# An antibody against an acidic helix

Look first at a glutamate near the end of a target helix. In our starting model, the antibody's heavy chain surrounds it with arginines, an asparagine and a phenylalanine. It belongs to a putative Se/S carrier protein-like domain-containing protein from Clostridia. Every structure here is computed, so take each effect on binding as a prediction, with no measurement behind it.

The target: MEKIQHYVLFPNHDNGMRLYNELKKLGVWAVIAPTPRSASKCCGISLMIKEEDIEAVQDCVSEHGIEILKIAAVEKDLNPHRDRYC

The starting antibody Fv: VH: EVQLVESGGGLVQPGGSLRLSCAASGFTFDEYRMNWVRQAPGKGLEWVSWINRSGGPTYYADSVKGRFTISRDNAKNSLSLQMNSLRDEDTAVYYCARRNFYDKRSSMDVWGQGTTVTVSS VL: DIQMTQSPSSVSASVGDRVTITCRASQGIYSLLAWYQQKPGKAPKFLIYAASSPSSGVPSRFSGSGSGTDFTLTISSLQPEDFATYYCLQTFENKYTFGGGTKVEIK

The predicted pose of the binder on its target:
Amino acid sequence: MEKIQHYVLFPNHDNGMRLYNELKKLGVWAVIAPTPRSASKCCGISLMIKEEDIEAVQDCVSEHGIEILKIAAVEKDLNPHRDRYC
Amino acid sequence: EVQLVESGGGLVQPGGSLRLSCAASGFTFDEYRMNWVRQAPGKGLEWVSWINRSGGPTYYADSVKGRFTISRDNAKNSLSLQMNSLRDEDTAVYYCARRNFYDKRSSMDVWGQGTTVTVSS
Amino acid sequence: DIQMTQSPSSVSASVGDRVTITCRASQGIYSLLAWYQQKPGKAPKFLIYAASSPSSGVPSRFSGSGSGTDFTLTISSLQPEDFATYYCLQTFENKYTFGGGTKVEIK
Repeated sequence: MEKIQHYVLFPNHDNGMRLYNELKKLGVWAVIAPTPRSASKCCGISLMIKEEDIEAVQDCVSEHGIEILKIAAVEKDLNPHRDRYC
Repeated sequence: EVQLVESGGGLVQPGGSLRLSCAASGFTFDEYRMNWVRQAPGKGLEWVSWINRSGGPTYYADSVKGRFTISRDNAKNSLSLQMNSLRDEDTAVYYCARRNFYDKRSSMDVWGQGTTVTVSS
Repeated sequence: DIQMTQSPSSVSASVGDRVTITCRASQGIYSLLAWYQQKPGKAPKFLIYAASSPSSGVPSRFSGSGSGTDFTLTISSLQPEDFATYYCLQTFENKYTFGGGTKVEIK
């Protein structure tokens, strides 16, 4: 069964770390990860989040004026290749 | 007992300014985001602006950006909307409304009665 | 900006009728959509959050469905107090957008 993984993308590292720290304070699951190439041509850090938490993440982004590029949905492969990340 | 009461509406000429206020009672004001929503006569609802709980980040509809300023005073439990360079299309009933931060049931759950702004030459 | 296209703009119906109102978002908004009811001269009343979850005290005849771009509010058996205008609202982005509204009138 295929699953969708969601990533928050950022224009710079500082916004990524700001969001990570604020979500941690709220107890919202987020994992720092390399940006998948399928989600963006720009290499960098992203946050993996759960779909169920998208509203909470958007609320946090907006409440703190954190700059994001988008939340990207990436379909997981049954046999993922190692060079799919930037 | 939760209550929002808007005031400051009135008649103003195009190009003029007006300041709306919203008084909050019956809840912990600084735990809520605050919104302004307007409705022109015979028309639908249009979201205007919201401000975060602390008064930092603010957001505006494109139709009012640069002309309107939302602010809050958490010590006085008040929300304000400063409206400059008013136009005929700004004629509406203006509502204030509260919204939770970080709540999956998030929506504008409590609204004031509205205050009427008429922009007319 | 996300546009919300609400249809129909009005519907004439009788007590007991099933009424269906739709909203379409110009892009995916997951389930971050709310429904409001407004009677003339009154502030809007909150009905549905998260596309399908009723607010406290909302009669069971009101139901919401949908995710992504297409959303529906259904009134299963229209009552006299349900004649009002209904609005959807997206809150996915930091700029909120209402639909254009649907007026439900007595036939």

Numbering is sequential along each chain. Our glutamate is target E63, which shares its helix with E51, E52, E55 and D59. Each round makes swaps in the parent sequence, the best design so far.

## Heavy-chain contacts at the helix end

In round 1, heavy-chain W50T + F101R scores below the parent sequence. W50 originally rests against target S62, and F101 against target D59 and E63. Arginine might seem suited to those acids, but the variant cannot be placed reliably on the target, and we cannot separate the swaps' effects.

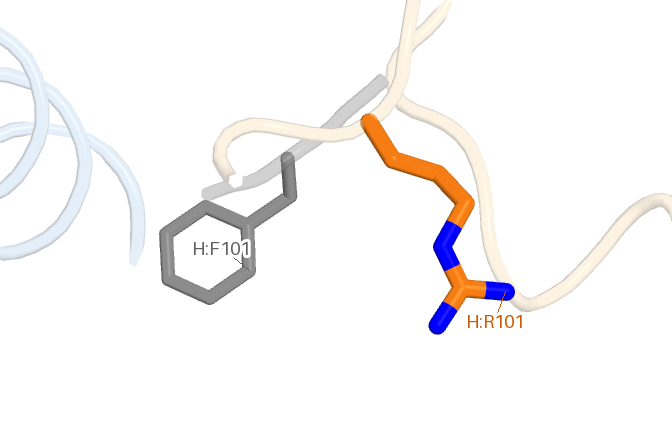
Heavy-chain F101R, with the old binder laid onto the new pose; old side chains are gray, new ones orange, and target residues, when near enough to draw, blue. Each close-up shows one of several predicted models, with close polar atoms joined by dashes; the text follows the consensus of the predictions, so the two can differ.

Round 2, heavy-chain R53N + P57V, gives a far poorer predicted binder. R53 forms a salt bridge and a backbone hydrogen bond with target E63, while P57 only grazes the helix end. No trustworthy pose emerges afterward. Losing the charge could matter, as could losing proline's stiffness.

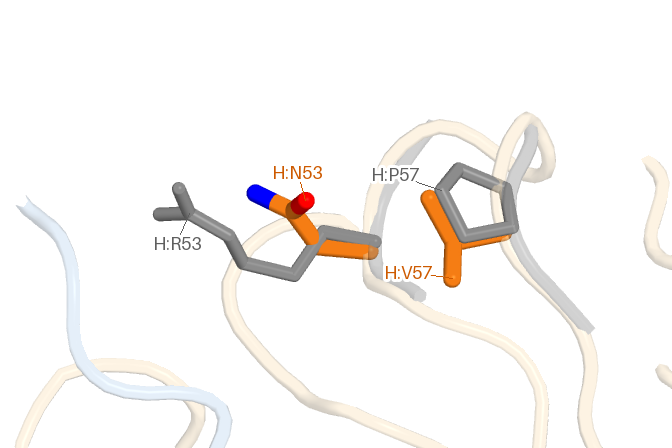
Heavy-chain R53N + P57V, with the old binder laid onto the new pose.

## Packing along the helix

With light-chain L32H in round 3, predicted affinity is much lower. Leucine lies against target E55, and the histidine's contacts are uncertain. A flat, polar ring may fit poorly in that space.

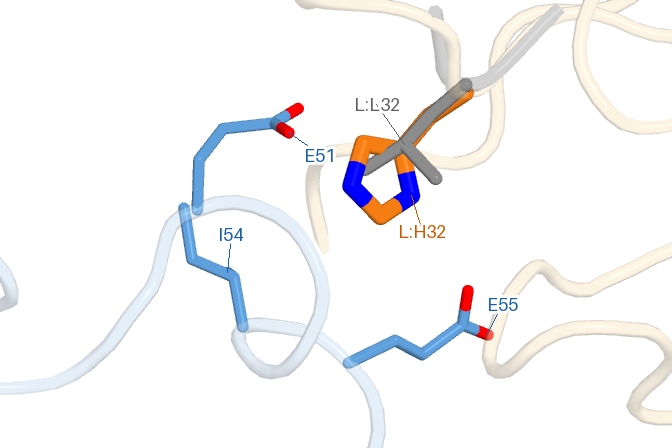
Light-chain L32H near target E51, I54 and E55, with the old binder overlaid on the new pose.

Round 4, heavy-chain W50H + Y102P, is predicted to be harmful. It replaces the tryptophan beside target S62 and the tyrosine touching target L26 and A56, leaving the pose unresolved. Proline could distort CDR-H3, but either swap may be responsible.

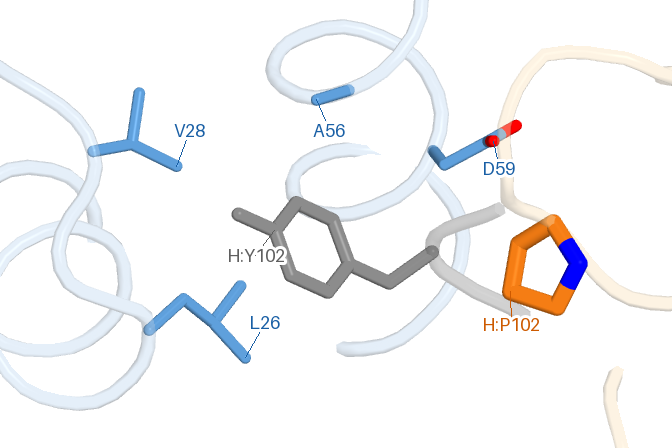
Heavy-chain Y102P with target L26, V28, A56 and D59.

In round 5, heavy-chain R105K + light-chain Y30F scores above the parent sequence, and we keep both. Heavy-chain position 105 has no lasting target contact before or after. The light-chain ring, now without its hydroxyl, stays against target H6 and I54 and trades E51 for I71, plausibly a better partner for a nonpolar group.

Elsewhere, light-chain L32 reaches target I54, and light-chain T91 gains a hydrogen bond to target E55. Heavy-chain R33 gains one to target S62, but gives up its E63 salt bridge and its bond to the D59 backbone. Heavy-chain W50 loses touch with target S62.

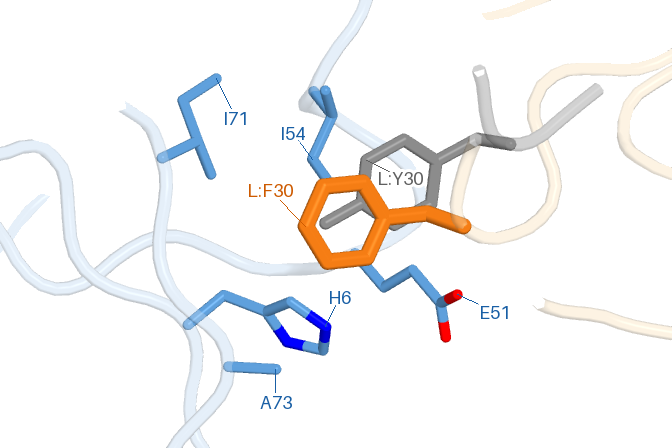
Light-chain Y30F with target H6, E51, I54 and I71.

Round 6, heavy-chain F101N, scores far below the new parent sequence. The ring covers target D59 and E63, and without it the antibody finds no dependable placement. Even acidic residues offer carbon atoms to pack against, and asparagine may be too small and polar to use them.

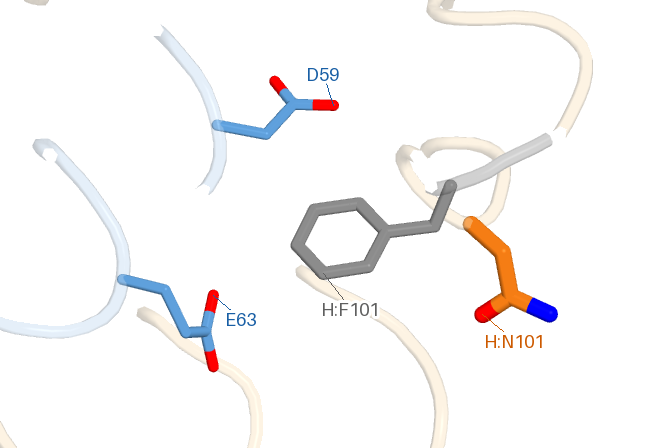
Heavy-chain F101N beside target D59 and E63.

Round 7 repeats light-chain L32H, and predicted affinity is again much lower. Leucine now touches target I54 as well as E55, while histidine leaves the pose in doubt. The same result in both backgrounds suggests a need for nonpolar packing.

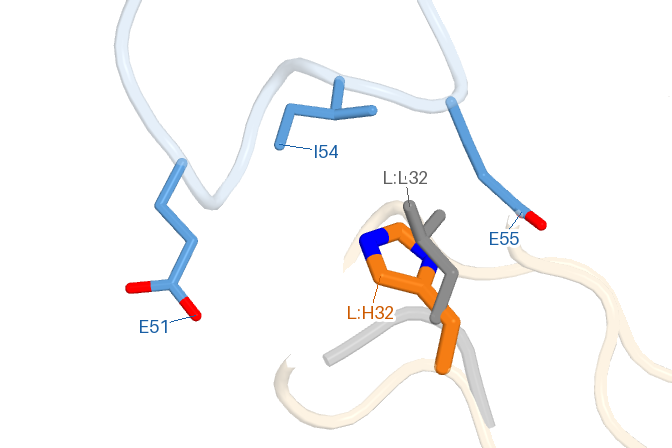
Light-chain L32H with target E51, I54 and E55.

Heavy-chain Y102G + light-chain F30I, in round 8, is predicted to be very harmful. By now the tyrosine spans target L26, A56, D59 and C60 and hydrogen-bonds to E63, while the phenylalanine meets target H6, I54 and I71. The new contacts are uncertain, but removing both rings probably sacrifices considerable buried surface.

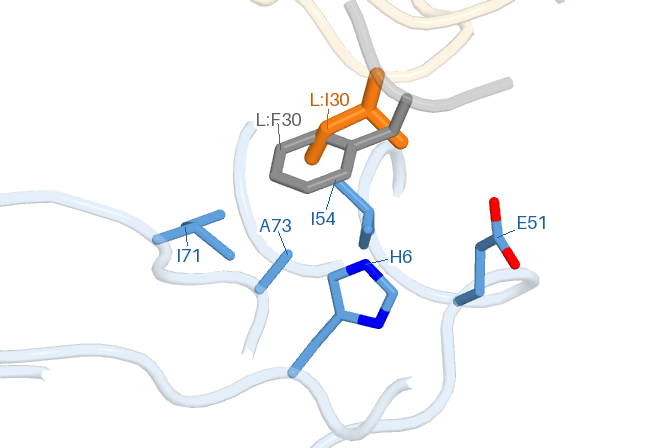
Light-chain F30I with target H6, I54 and I71.

## Charges around the interface

Round 9, heavy-chain G56D, gives a better predicted binder and joins the parent sequence. Neither glycine nor aspartate touches the target consistently, so direct contacts do not explain the gain. Elsewhere, heavy-chain Y102 gains a backbone hydrogen bond to target D59, and the backbone bond to target Q58 passes from light-chain F92 to light-chain E93.

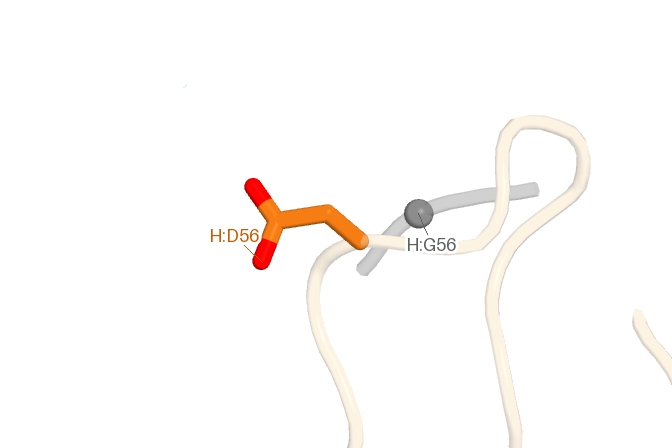
Heavy-chain G56D, with no target residue near enough to draw.

Round 10, light-chain E93K, scores far below that design. E93 holds target Q58 through its backbone, which lysine could also do in principle, yet no reliable complex results. The contacts leave this unexplained, though the charge reversal might disturb the loop.

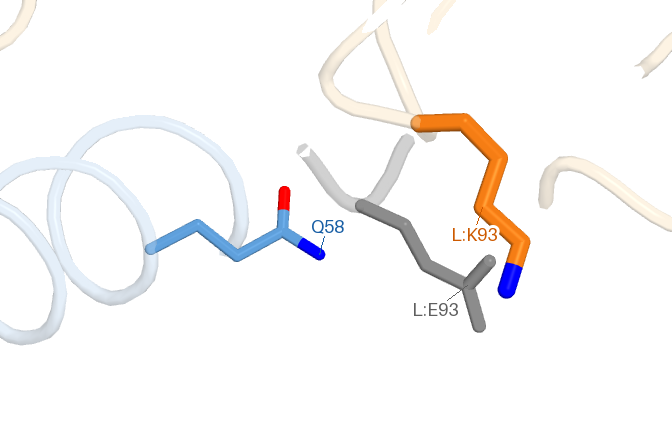
Light-chain E93K beside target Q58.

In round 11, heavy-chain R99Y is a much poorer predicted binder. Arginine leans on target E55 and forms salt bridges with E55 and D59. We cannot place the tyrosine variant with confidence, but a neutral ring cannot supply that charge pairing.

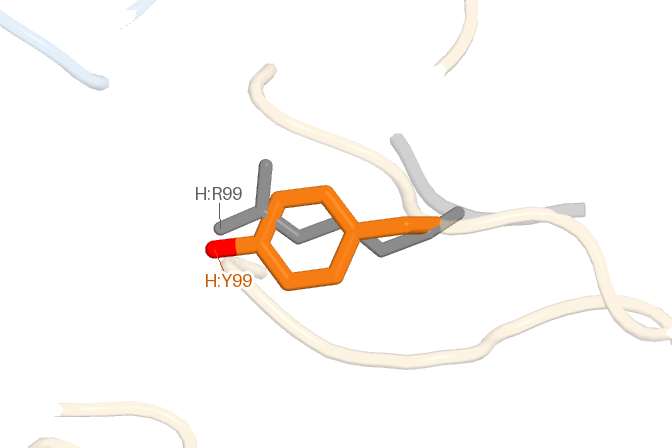
Heavy-chain R99Y, with the old binder laid onto the new pose.

With heavy-chain R99K in round 12, predicted affinity is higher, and the swap carries forward. Lysine retains only the salt bridge to target E55, while heavy-chain N52 gains a hydrogen bond to target S62 and heavy-chain Y102 settles against target A56. Taken with the tyrosine result, this suggests that positive charge matters here, and that a slimmer side chain may let other contacts form.

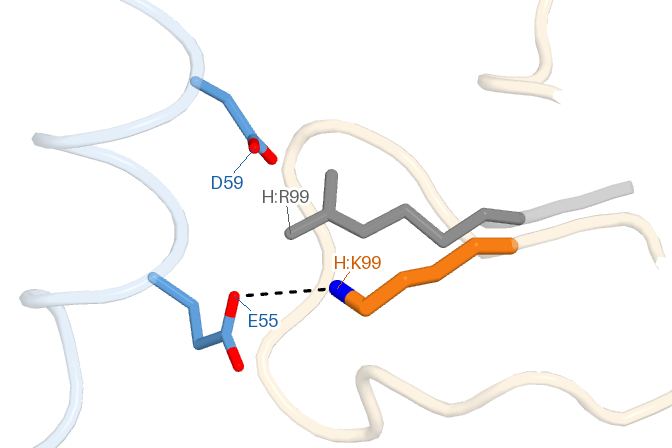
Heavy-chain R99K with target E55 and D59.

## Aromatic rings by the helix and strands

Round 13, light-chain F92T, is predicted to be harmful. Phenylalanine lies against target Q58 and I71, whereas threonine makes a backbone hydrogen bond to Q58. Light-chain T91 and E93 lose their own backbone bonds to that glutamine. Light-chain F30 picks up target A73, apparently too little compensation.

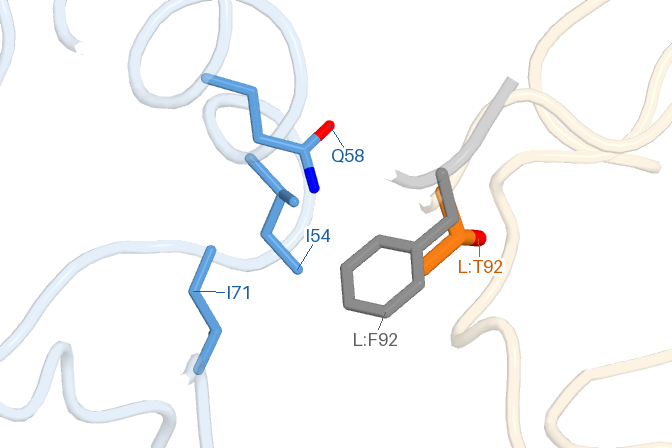
Light-chain F92T with target I54, Q58 and I71.

Heavy-chain Y102A, in round 14, scores far below the parent sequence. Tyrosine's broad contact with target L26, A56, D59, C60 and E63 shrinks to a faint touch on A56 and D59. Heavy-chain R33 and N52 also lose their hydrogen bonds to target S62. This swap isolates the tyrosine, and suggests that its bulk helps seat the neighboring loops.

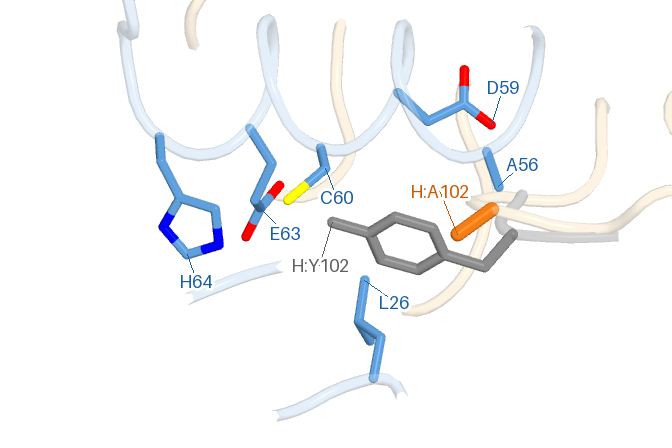
Heavy-chain Y102A with target L26, A56, D59, C60 and E63.

In round 15, light-chain F30Y lowers predicted affinity. Tyrosine keeps target H6, I54 and I71 and even adds a hydrogen bond to the I71 backbone. However, it loses target A72, and heavy-chain Y102 slips off target E63. The new bond may not repay the cost of accommodating a hydroxyl, which supports a role for phenylalanine in round 5.

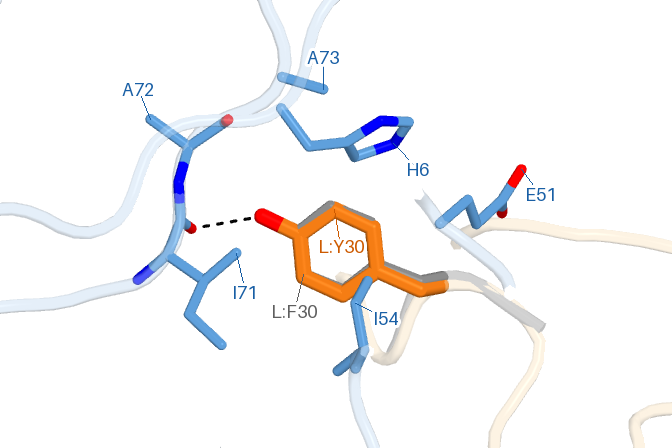
Light-chain F30Y with target H6, I54, I71 and A72.

## The whole interface

The best design comes from round 12 and is a far better predicted binder than the start. It carries heavy-chain G56D + R99K + R105K and light-chain Y30F, and its interface is modeled with confidence.

Its sequence: VH: EVQLVESGGGLVQPGGSLRLSCAASGFTFDEYRMNWVRQAPGKGLEWVSWINRSGDPTYYADSVKGRFTISRDNAKNSLSLQMNSLRDEDTAVYYCARKNFYDKKSSMDVWGQGTTVTVSS VL: DIQMTQSPSSVSASVGDRVTITCRASQGIFSLLAWYQQKPGKAPKFLIYAASSPSSGVPSRFSGSGSGTDFTLTISSLQPEDFATYYCLQTFENKYTFGGGTKVEIK

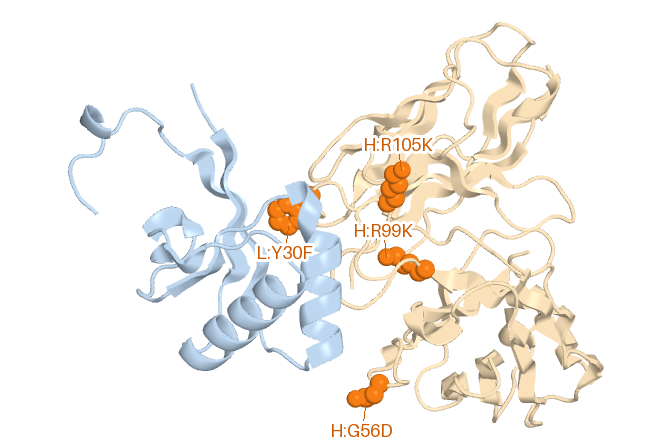
The final complex, with the target pale blue, the binder pale orange and side chains that differ from the start as orange spheres.

So what does this target want? The predictions favor positive charges placed directly against its acidic helix. Heavy-chain R33, R53, K99 and K104 pair with target D59, E63, E55 and E52, respectively. Of these, only position 99 is tested alone, and lysine is preferred there.

They also favor broad packing: aromatic rings at heavy-chain 101 and 102, phenylalanines at light-chain 30 and 92 near target I71, and leucine at light-chain 32. Hydrogen bonds to target Q58 and S62 complete the modeled interface.

They argue against shrinking those rings, putting polar groups at light-chain 30 or 32, or placing lysine at light-chain 93. Even on this acidic surface, extra positive charge does not guarantee higher predicted affinity.